# Designing an antibody Fv against an MmcQ/YjbR family protein

The target is an MmcQ/YjbR family DNA-binding protein from Acidobacteriota, possibly a single domain of it. The site spans several helices and their adjoining loops.

Target sequence: MLQWSDFLLREVLDWPNVTSRPMFGMTAVYRGNDIFGVLPRTRAMDTPYSVSFKLFPRNSGLDKALKADPRIIVPDAKQAKWISFELESGDDLPDAVSWFVRAYQLARRPSRPPHRSKDT

Starting Fv: VH: EVQLQESGPGLVKPGGSLSLSCAASGFTFSDYWMSWVRQTPERGLEWVAYIKPNGNTRYAPSTVKGRFTVSRDNAKNTLYLQMNSLTSEDTAVYYCAAMEPDLLLYFSYWGQGTLVTVSS VL: DIQMTQSPASLSASVGDRVTITCRASENILDNLAWYQQKPGKSPKLLVYNADELLEGVPSRFSGSGSGTDFSLTISSLQPEDFATYYCQHGSIYSITFGSGTKLEIK

The predicted pose of the binder on its target:
């Protein structure tokens, strides 16, 4: 597992504005100030051989893609933000990278949120 | 405004060499993955290579392997393609393309293209 | 070594028509697919990424759909400026592959 975490970390660190931080037996990856992924070292966020990434918000197309990949662990909780991907061999690494690309894309700061009334 | 401008249109004999360059403006060049894509009527669009800001590269398999070298100068906002051992199969319009960080692995901006002709 | 098969290779249609073009991947590519428009003498223009997300500034009559191996681009009401060649593209960190293109012509 550690070997696969190191591979994914090296790949993701090449992406624009990505940094990493230690996190209680794991490595967290950030785009700017936005965490988008967690790689296991001595601990994992889900199963011992899984990596985790933040996929929020999701549209119906992304939900369909998640359901189509049997290595994806989707929590039963509605609107769960953190999704895990089970690695069985090094051959799974390219698809794990593809999921991290999606998490990275979603980590970008929105251009402008709707203005909230100060009466609320 | 984003602009990508290829240089070095050329007629080259088989077995010859040619260097292409692409001047970029209107974006932070050192944040972008940069790519070369070529096009013919018969083969359509064909990805050649990309290069990350840190200089790490990936090349399409097949006929370009070992003959083409992509490089970049982040201080000059310039992308380069060195082409060696050219054959008639390398005759194409060559595009410089930028891969926006939010659209990683897709081509957000394209140059106008430059024609490379390999013939006797 | 993923191959992208587009169909049809060409299509004739009238202004106002609804058209759908398809792209099939030789293996599961999740939703890692983009669509480009290219007019004669011009460079390609990105329309759709991640299979179904429209790039900012692309007219809402364009829509993408699909996941896995089967993808489509739909233009709900064809406009004169939409007559062009359309390419799909798969991308990964290891390889990038374009479809063969679909030429959309005025009837």

All structures and binding outcomes here are computed predictions, and none comes from an assay. Binder residues are marked VH or VL, and unmarked residues are the target's. Numbering runs sequentially along each chain. Each design is compared with the parent sequence, the best so far.

## CDR-H3, CDR-H2 and CDR-L1

Does glutamate in place of VH Leu103 weaken or strengthen the predicted grip? It weakens it greatly. Leucine only grazes Gln105, yet with glutamate no reliable pose emerges. That faint contact does not explain the loss; leucine may help shape CDR-H3.

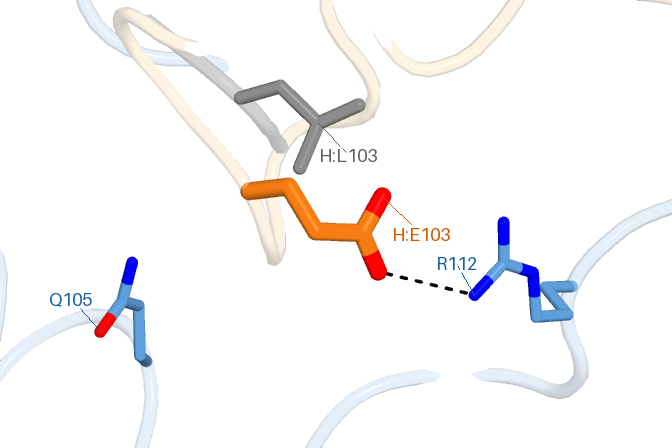
Glutamate in place of VH Leu103 near Gln105 and Arg112, with the old side chain gray, the new one orange and target residues blue. Only one of the repeated predictions is pictured each time, with dashes for its possible hydrogen bonds; the text follows the consensus of the predictions, so the two can differ.

Is the design with arginine in place of VH Lys52 a stronger predicted binder? Yes, and it becomes the parent sequence. Both residues form salt bridges with Glu11 and Asp14, though lysine's packing against Asp14 is lost. Arginine's broad guanidinium group may span the two carboxylates better.

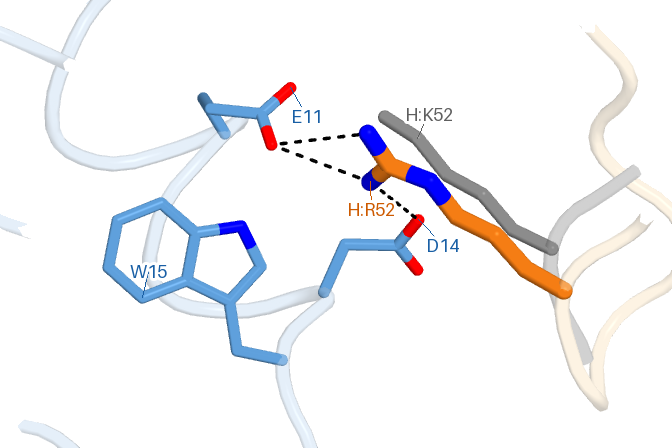
Arginine in place of VH Lys52, with Glu11, Asp14 and Trp15.

Would glycine in place of VH Asp102, with arginine in place of VL Leu30, hurt the grip? No, predicted binding improves, and both edits carry forward. Glycine gives up a salt bridge to Arg31. Arginine keeps leucine's contact with Trp99, adding packing on Ala65, a salt bridge to Asp95 and a hydrogen bond to Ser98. These gains plausibly outweigh the loss, though neither edit is tested alone.

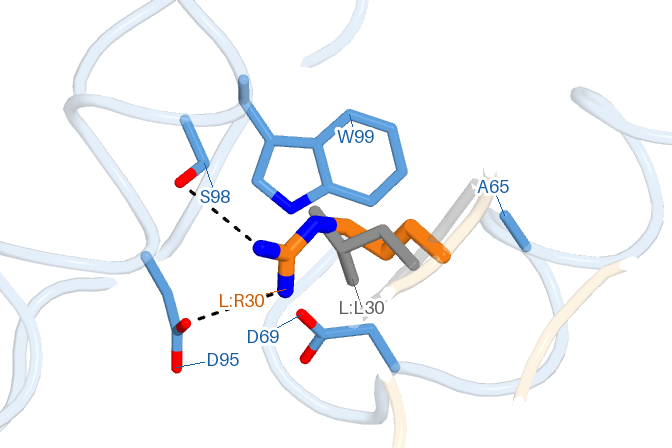
Arginine in place of VL Leu30, with Ala65, Asp95, Ser98 and Trp99.

## Around Arg102 and Gln105

Do glutamate in place of VL Asn50 and aspartate in place of VL Glu56 leave affinity intact? No, predicted affinity drops sharply. VL Glu50 still rests against Arg102, but trades asparagine's hydrogen bond to Gln105 for salt bridges to Arg102 and Arg109. VL position 56 has no lasting contact either way. Added salt bridges evidently do not guarantee a gain.

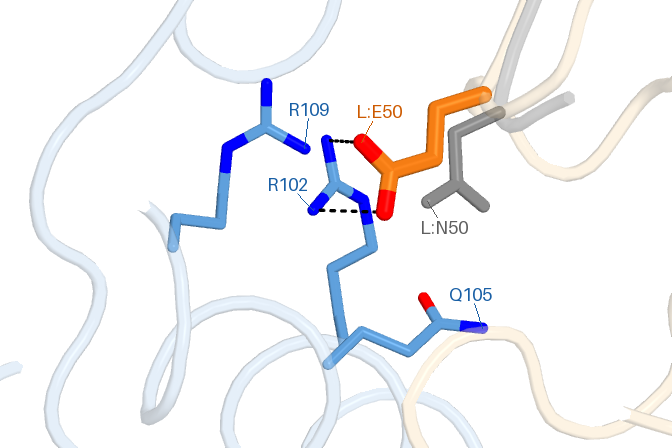
Glutamate in place of VL Asn50, with Arg102, Gln105 and Arg109.

Is a colleague justified in expecting poorer binding with serine in place of VH Leu103 and phenylalanine in place of VH Tyr109? Yes, predicted binding is much poorer. Serine keeps the backbone hydrogen bond to Gln105, and neither aromatic residue at VH position 109 steadily touches the target. The contacts leave this unexplained, although leucine may again matter for loop shape.

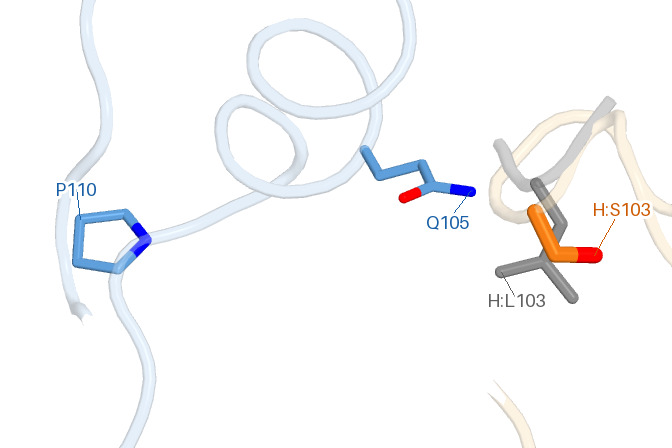
Serine in place of VH Leu103, with Gln105 and Pro110.

Does serine in place of VL Asn50 loosen or tighten the grip? Neither: the predicted grip is essentially unchanged, and the parent sequence stays. Serine only brushes Asn59, Arg102 and Gln105, so asparagine's packing and hydrogen bond appear dispensable. Losing that bond is therefore unlikely to explain the previous glutamate result at this position.

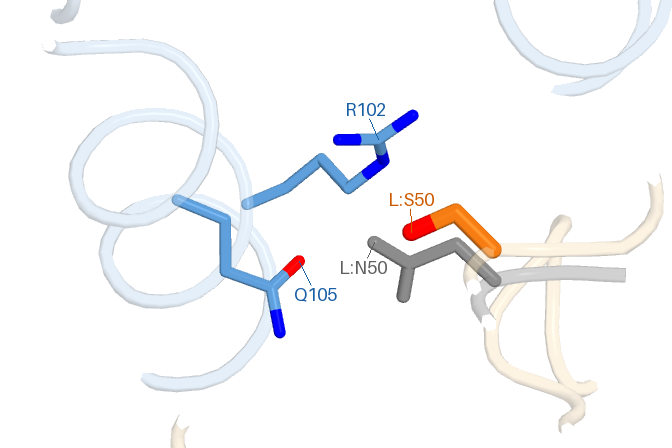
Serine in place of VL Asn50, with Arg102 and Gln105.

Is the design with phenylalanine in place of VL Asp31 a stronger binder? No, it is predicted to be weaker. The ring lies against Leu62, Ala65, Trp99 and Arg102 but forfeits aspartate's salt bridge to Arg102. VL Glu53 takes up a bridge there, while VL Arg30 sits near the like-charged Arg71. Extra packing apparently cannot replace the acid.

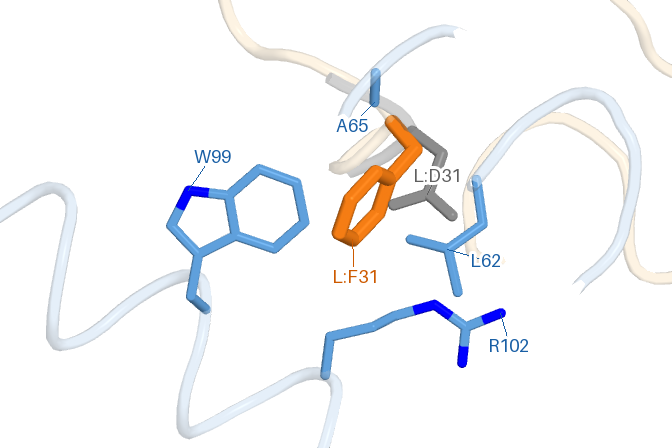
Phenylalanine in place of VL Asp31, with Leu62, Ala65, Trp99 and Arg102.

## The VL loops and CDR-H3

Would tryptophan in place of VL Arg30 hurt the grip? Yes, it weakens predicted binding. Tryptophan packs against Ala65, Asp95 and Trp99 but loses the salt bridge to Asp95 and the hydrogen bond to Ser98. This single edit suggests that arginine's polar tip matters more than bulk.

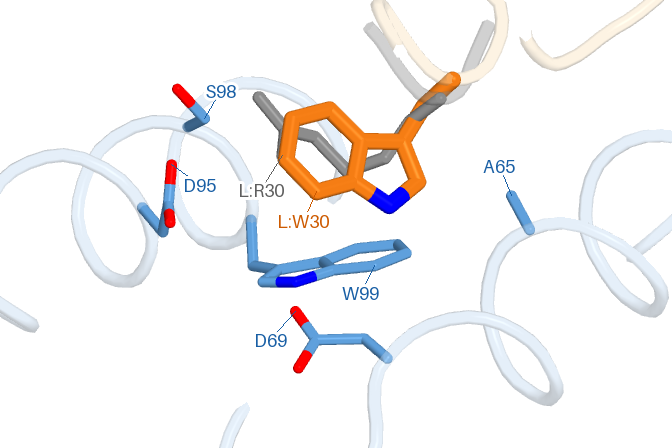
Tryptophan in place of VL Arg30, with Ala65, Asp95, Ser98 and Trp99.

Do methionine in place of VH Leu103 and glutamate in place of VL Asp31 preserve affinity? No, predicted affinity drops. The backbone bond to Gln105 moves from VH position 103 to VH Leu104. Glutamate still pairs with Arg102 but no longer packs against it, and VL Arg30 loses its bridge to Asp95. Either edit could be responsible.

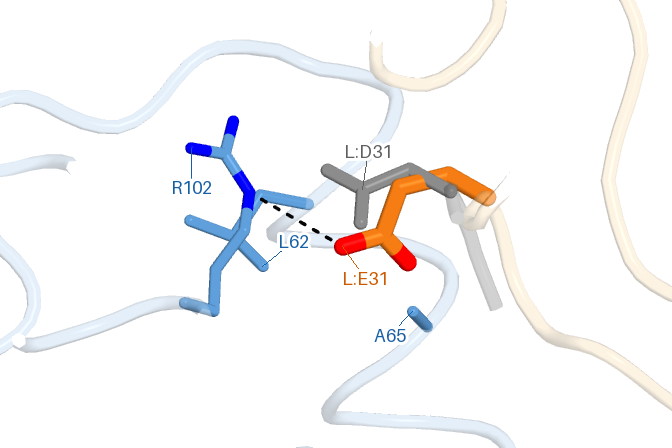
Glutamate in place of VL Asp31, with Leu62, Ala65 and Arg102.

Is it true that tryptophan in place of VH Gly102, with valine in place of VL Tyr94, gives poorer binding? Yes, far poorer in the prediction. Glycine skims Arg31, Tyr104 and Gln105, whereas tryptophan settles against Pro110. Valine loses tyrosine's contact with Pro94, the pose shifts, and VH Pro101 loses its backbone bond to Tyr104. Added bulk, lost packing or both may be the cause.

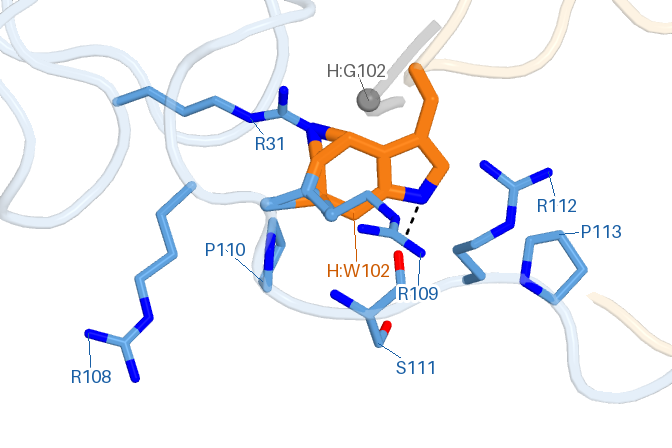
Tryptophan in place of VH Gly102, with Arg31, Arg108 and Pro110.

Do glutamate in place of VL Asp31 and tyrosine in place of VL Glu53 weaken or strengthen the grip? Neither, by prediction, so the parent sequence stays. VL Glu31 keeps the Arg102 bridge without the packing. In a shifted pose, tyrosine hydrogen-bonds to Asn59, which VL Glu53 only grazed, while VL Asp52 loses its own bond there. The exchanges may cancel.

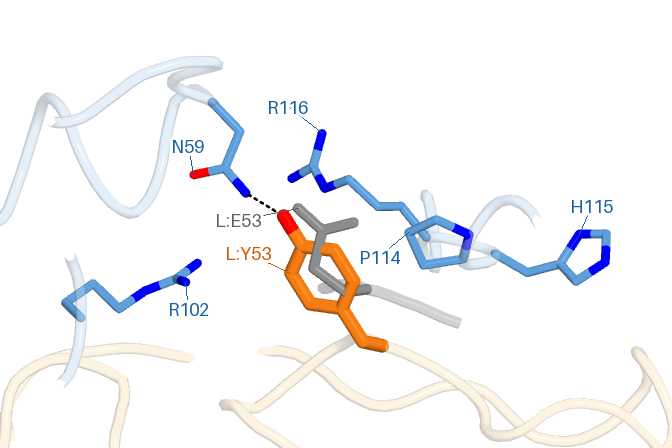
Tyrosine in place of VL Glu53, with Asn59 and Arg102.

Is the design with tyrosine in place of VH Pro101 and tryptophan in place of VL Tyr94 a stronger binder? No, it is predicted to be much weaker. Tyrosine keeps the contact with Pro16 but loses the backbone bond to Tyr104. Tryptophan covers Val97 as well as Pro94. Proline's rigidity may matter, though the two edits cannot be separated.

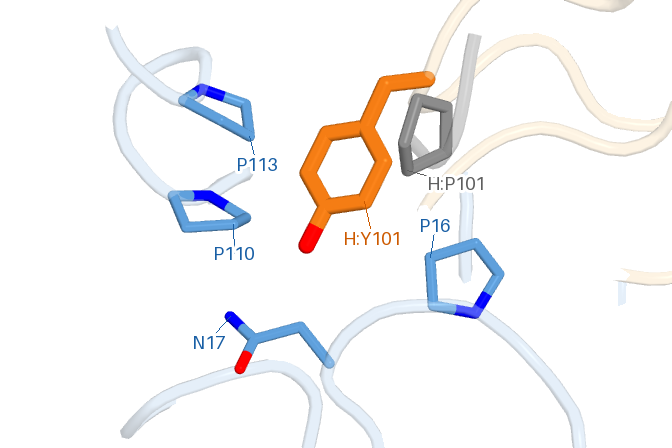
Tyrosine in place of VH Pro101, with Pro16 and Asn17.

Would aspartate in place of VH Gly102, with valine in place of VL Ile93, hurt the grip? No, predicted binding improves, and this becomes the parent sequence. Aspartate restores the original salt bridge to Arg31, while valine packs against Glu11 and Val97 as isoleucine did. CDR-H3 rearranges, with VH Leu104 leaving Trp15 and taking over the backbone bond to Gln105. The restored bridge is a plausible cause, but valine may contribute.

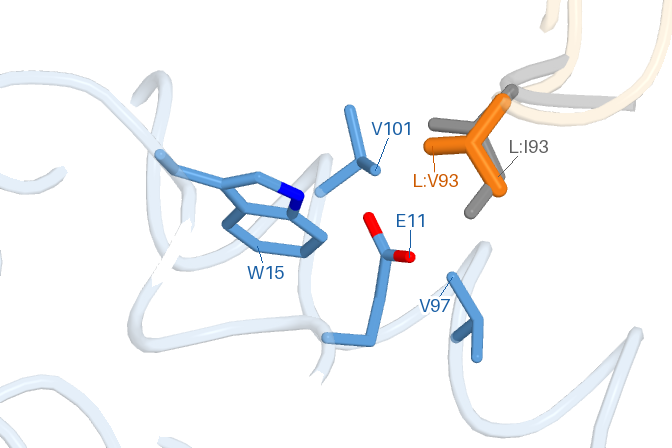
Valine in place of VL Ile93, with Glu11, Trp15, Val97 and Val101.

## The charged patches and Asn59

Do asparagine in place of VH Arg52 and tyrosine in place of VL Arg30 leave affinity intact? No, predicted affinity falls steeply. Asparagine scarcely reaches Asp14 and loses both salt bridges. Tyrosine keeps the Trp99 contact and hydrogen-bonds to Asp69 and Arg71, but gives up the Asp95 bridge and Ser98 bond. Removing positive charge opposite two acidic patches is the likely cost.

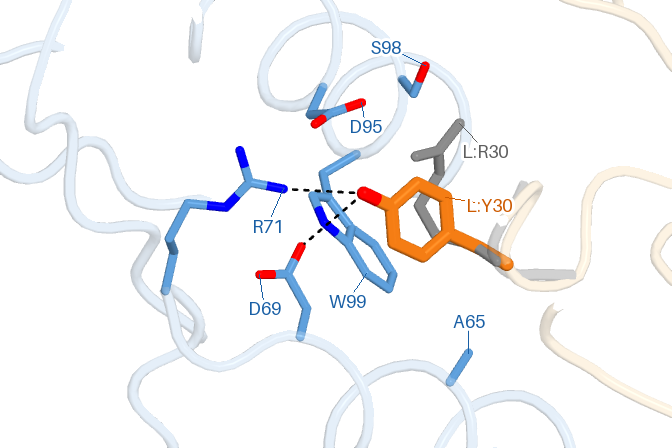
Tyrosine in place of VL Arg30, with Asp69, Arg71, Asp95 and Trp99.

A colleague expects glutamate in place of VL Asp52 to weaken binding; does the prediction agree? No, predicted binding is comparable, and the parent sequence stays. Glutamate loses the hydrogen bond to Asn59, only brushing it and Gly61, while VH Leu104 gains packing on Trp15 and Pro16. The bond seems minor or easily offset.

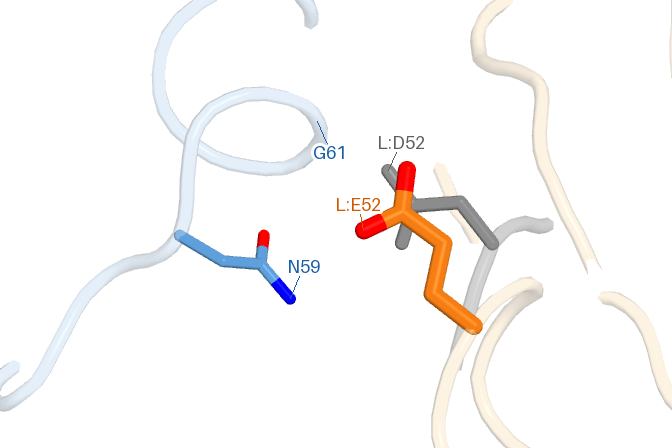
Glutamate in place of VL Asp52, with Asn59 and Gly61.

Do tyrosine in place of VH Asp31 and glutamate in place of VL Asp31 loosen or tighten the grip? They loosen it, by prediction. Tyrosine, like the aspartate it replaces, only grazes Pro16. Glutamate again keeps the Arg102 bridge without the packing, and VL Ser67 loses contact with Lys64. Since glutamate is tolerated in one earlier pairing, its share of the loss is uncertain.

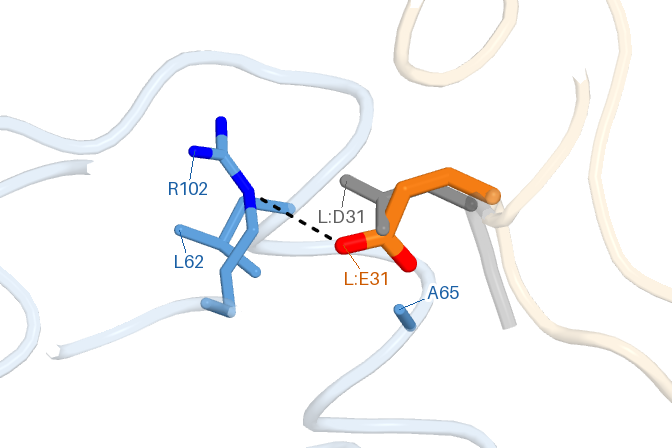
Glutamate in place of VL Asp31, with Leu62, Ala65 and Arg102.

Is the design with methionine in place of VH Arg52 and isoleucine in place of VL Asp31 a stronger binder? No, it is predicted to be far weaker, with no reliable pose. Neither hydrophobic residue can supply the parent sequence's salt bridges to Glu11, Asp14 and Arg102, which probably help anchor the Fv.

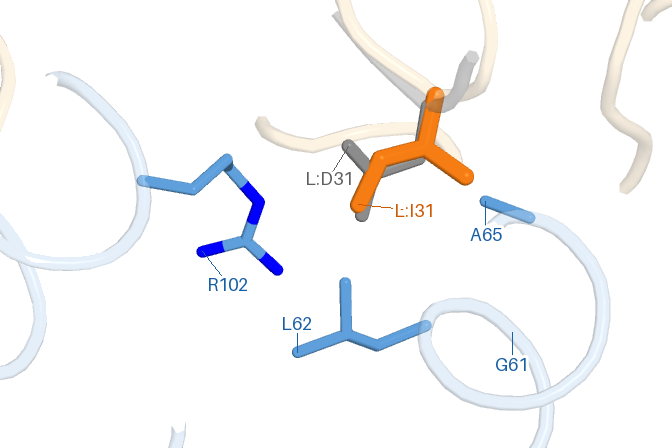
Isoleucine in place of VL Asp31, laid onto the earlier design's pose, with Gly61, Leu62, Ala65 and Arg102.

## The whole interface

The best design has arginine in place of VH Lys52, arginine in place of VL Leu30 and valine in place of VL Ile93, with VH Asp102 restored. It is predicted to bind far better than the starting Fv, through a confidently modelled interface.

Final Fv: VH: EVQLQESGPGLVKPGGSLSLSCAASGFTFSDYWMSWVRQTPERGLEWVAYIRPNGNTRYAPSTVKGRFTVSRDNAKNTLYLQMNSLTSEDTAVYYCAAMEPDLLLYFSYWGQGTLVTVSS VL: DIQMTQSPASLSASVGDRVTITCRASENIRDNLAWYQQKPGKSPKLLVYNADELLEGVPSRFSGSGSGTDFSLTISSLQPEDFATYYCQHGSVYSITFGSGTKLEIK

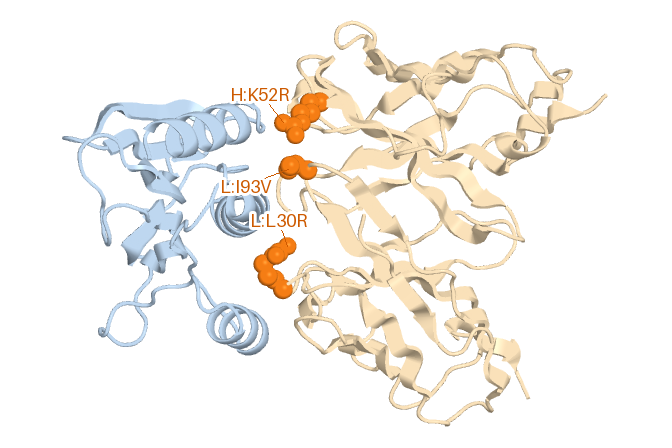
The final complex, with the target pale blue, the binder pale orange and side chains that differ from the start as orange spheres.

The predictions favor matched charges across this site. Arginine suits VH position 52, opposite Glu11 and Asp14, and VL position 30, where it engages Asp95, Ser98 and Trp99. VL position 31 favors an acid, preferably aspartate, against Arg102. Aspartate at VH position 102 pairs with Arg31, though its benefit is never isolated.

Around these pairs, the best design keeps nonpolar packing: VH Trp33 on Trp15 and Pro16, VH Pro101 on Pro16, VL Val93 on Val97 and VL Tyr94 on Pro94. In CDR-L2, serine at VL position 50 and glutamate at VL position 52 are tolerated without gain.

The predictions disfavor trading the salt bridges for aromatic or hydrophobic bulk. They also argue against replacing VH Leu103 despite its few contacts and, from paired edits only, against large rings at VH positions 101 and 102 or glutamate at VL position 50.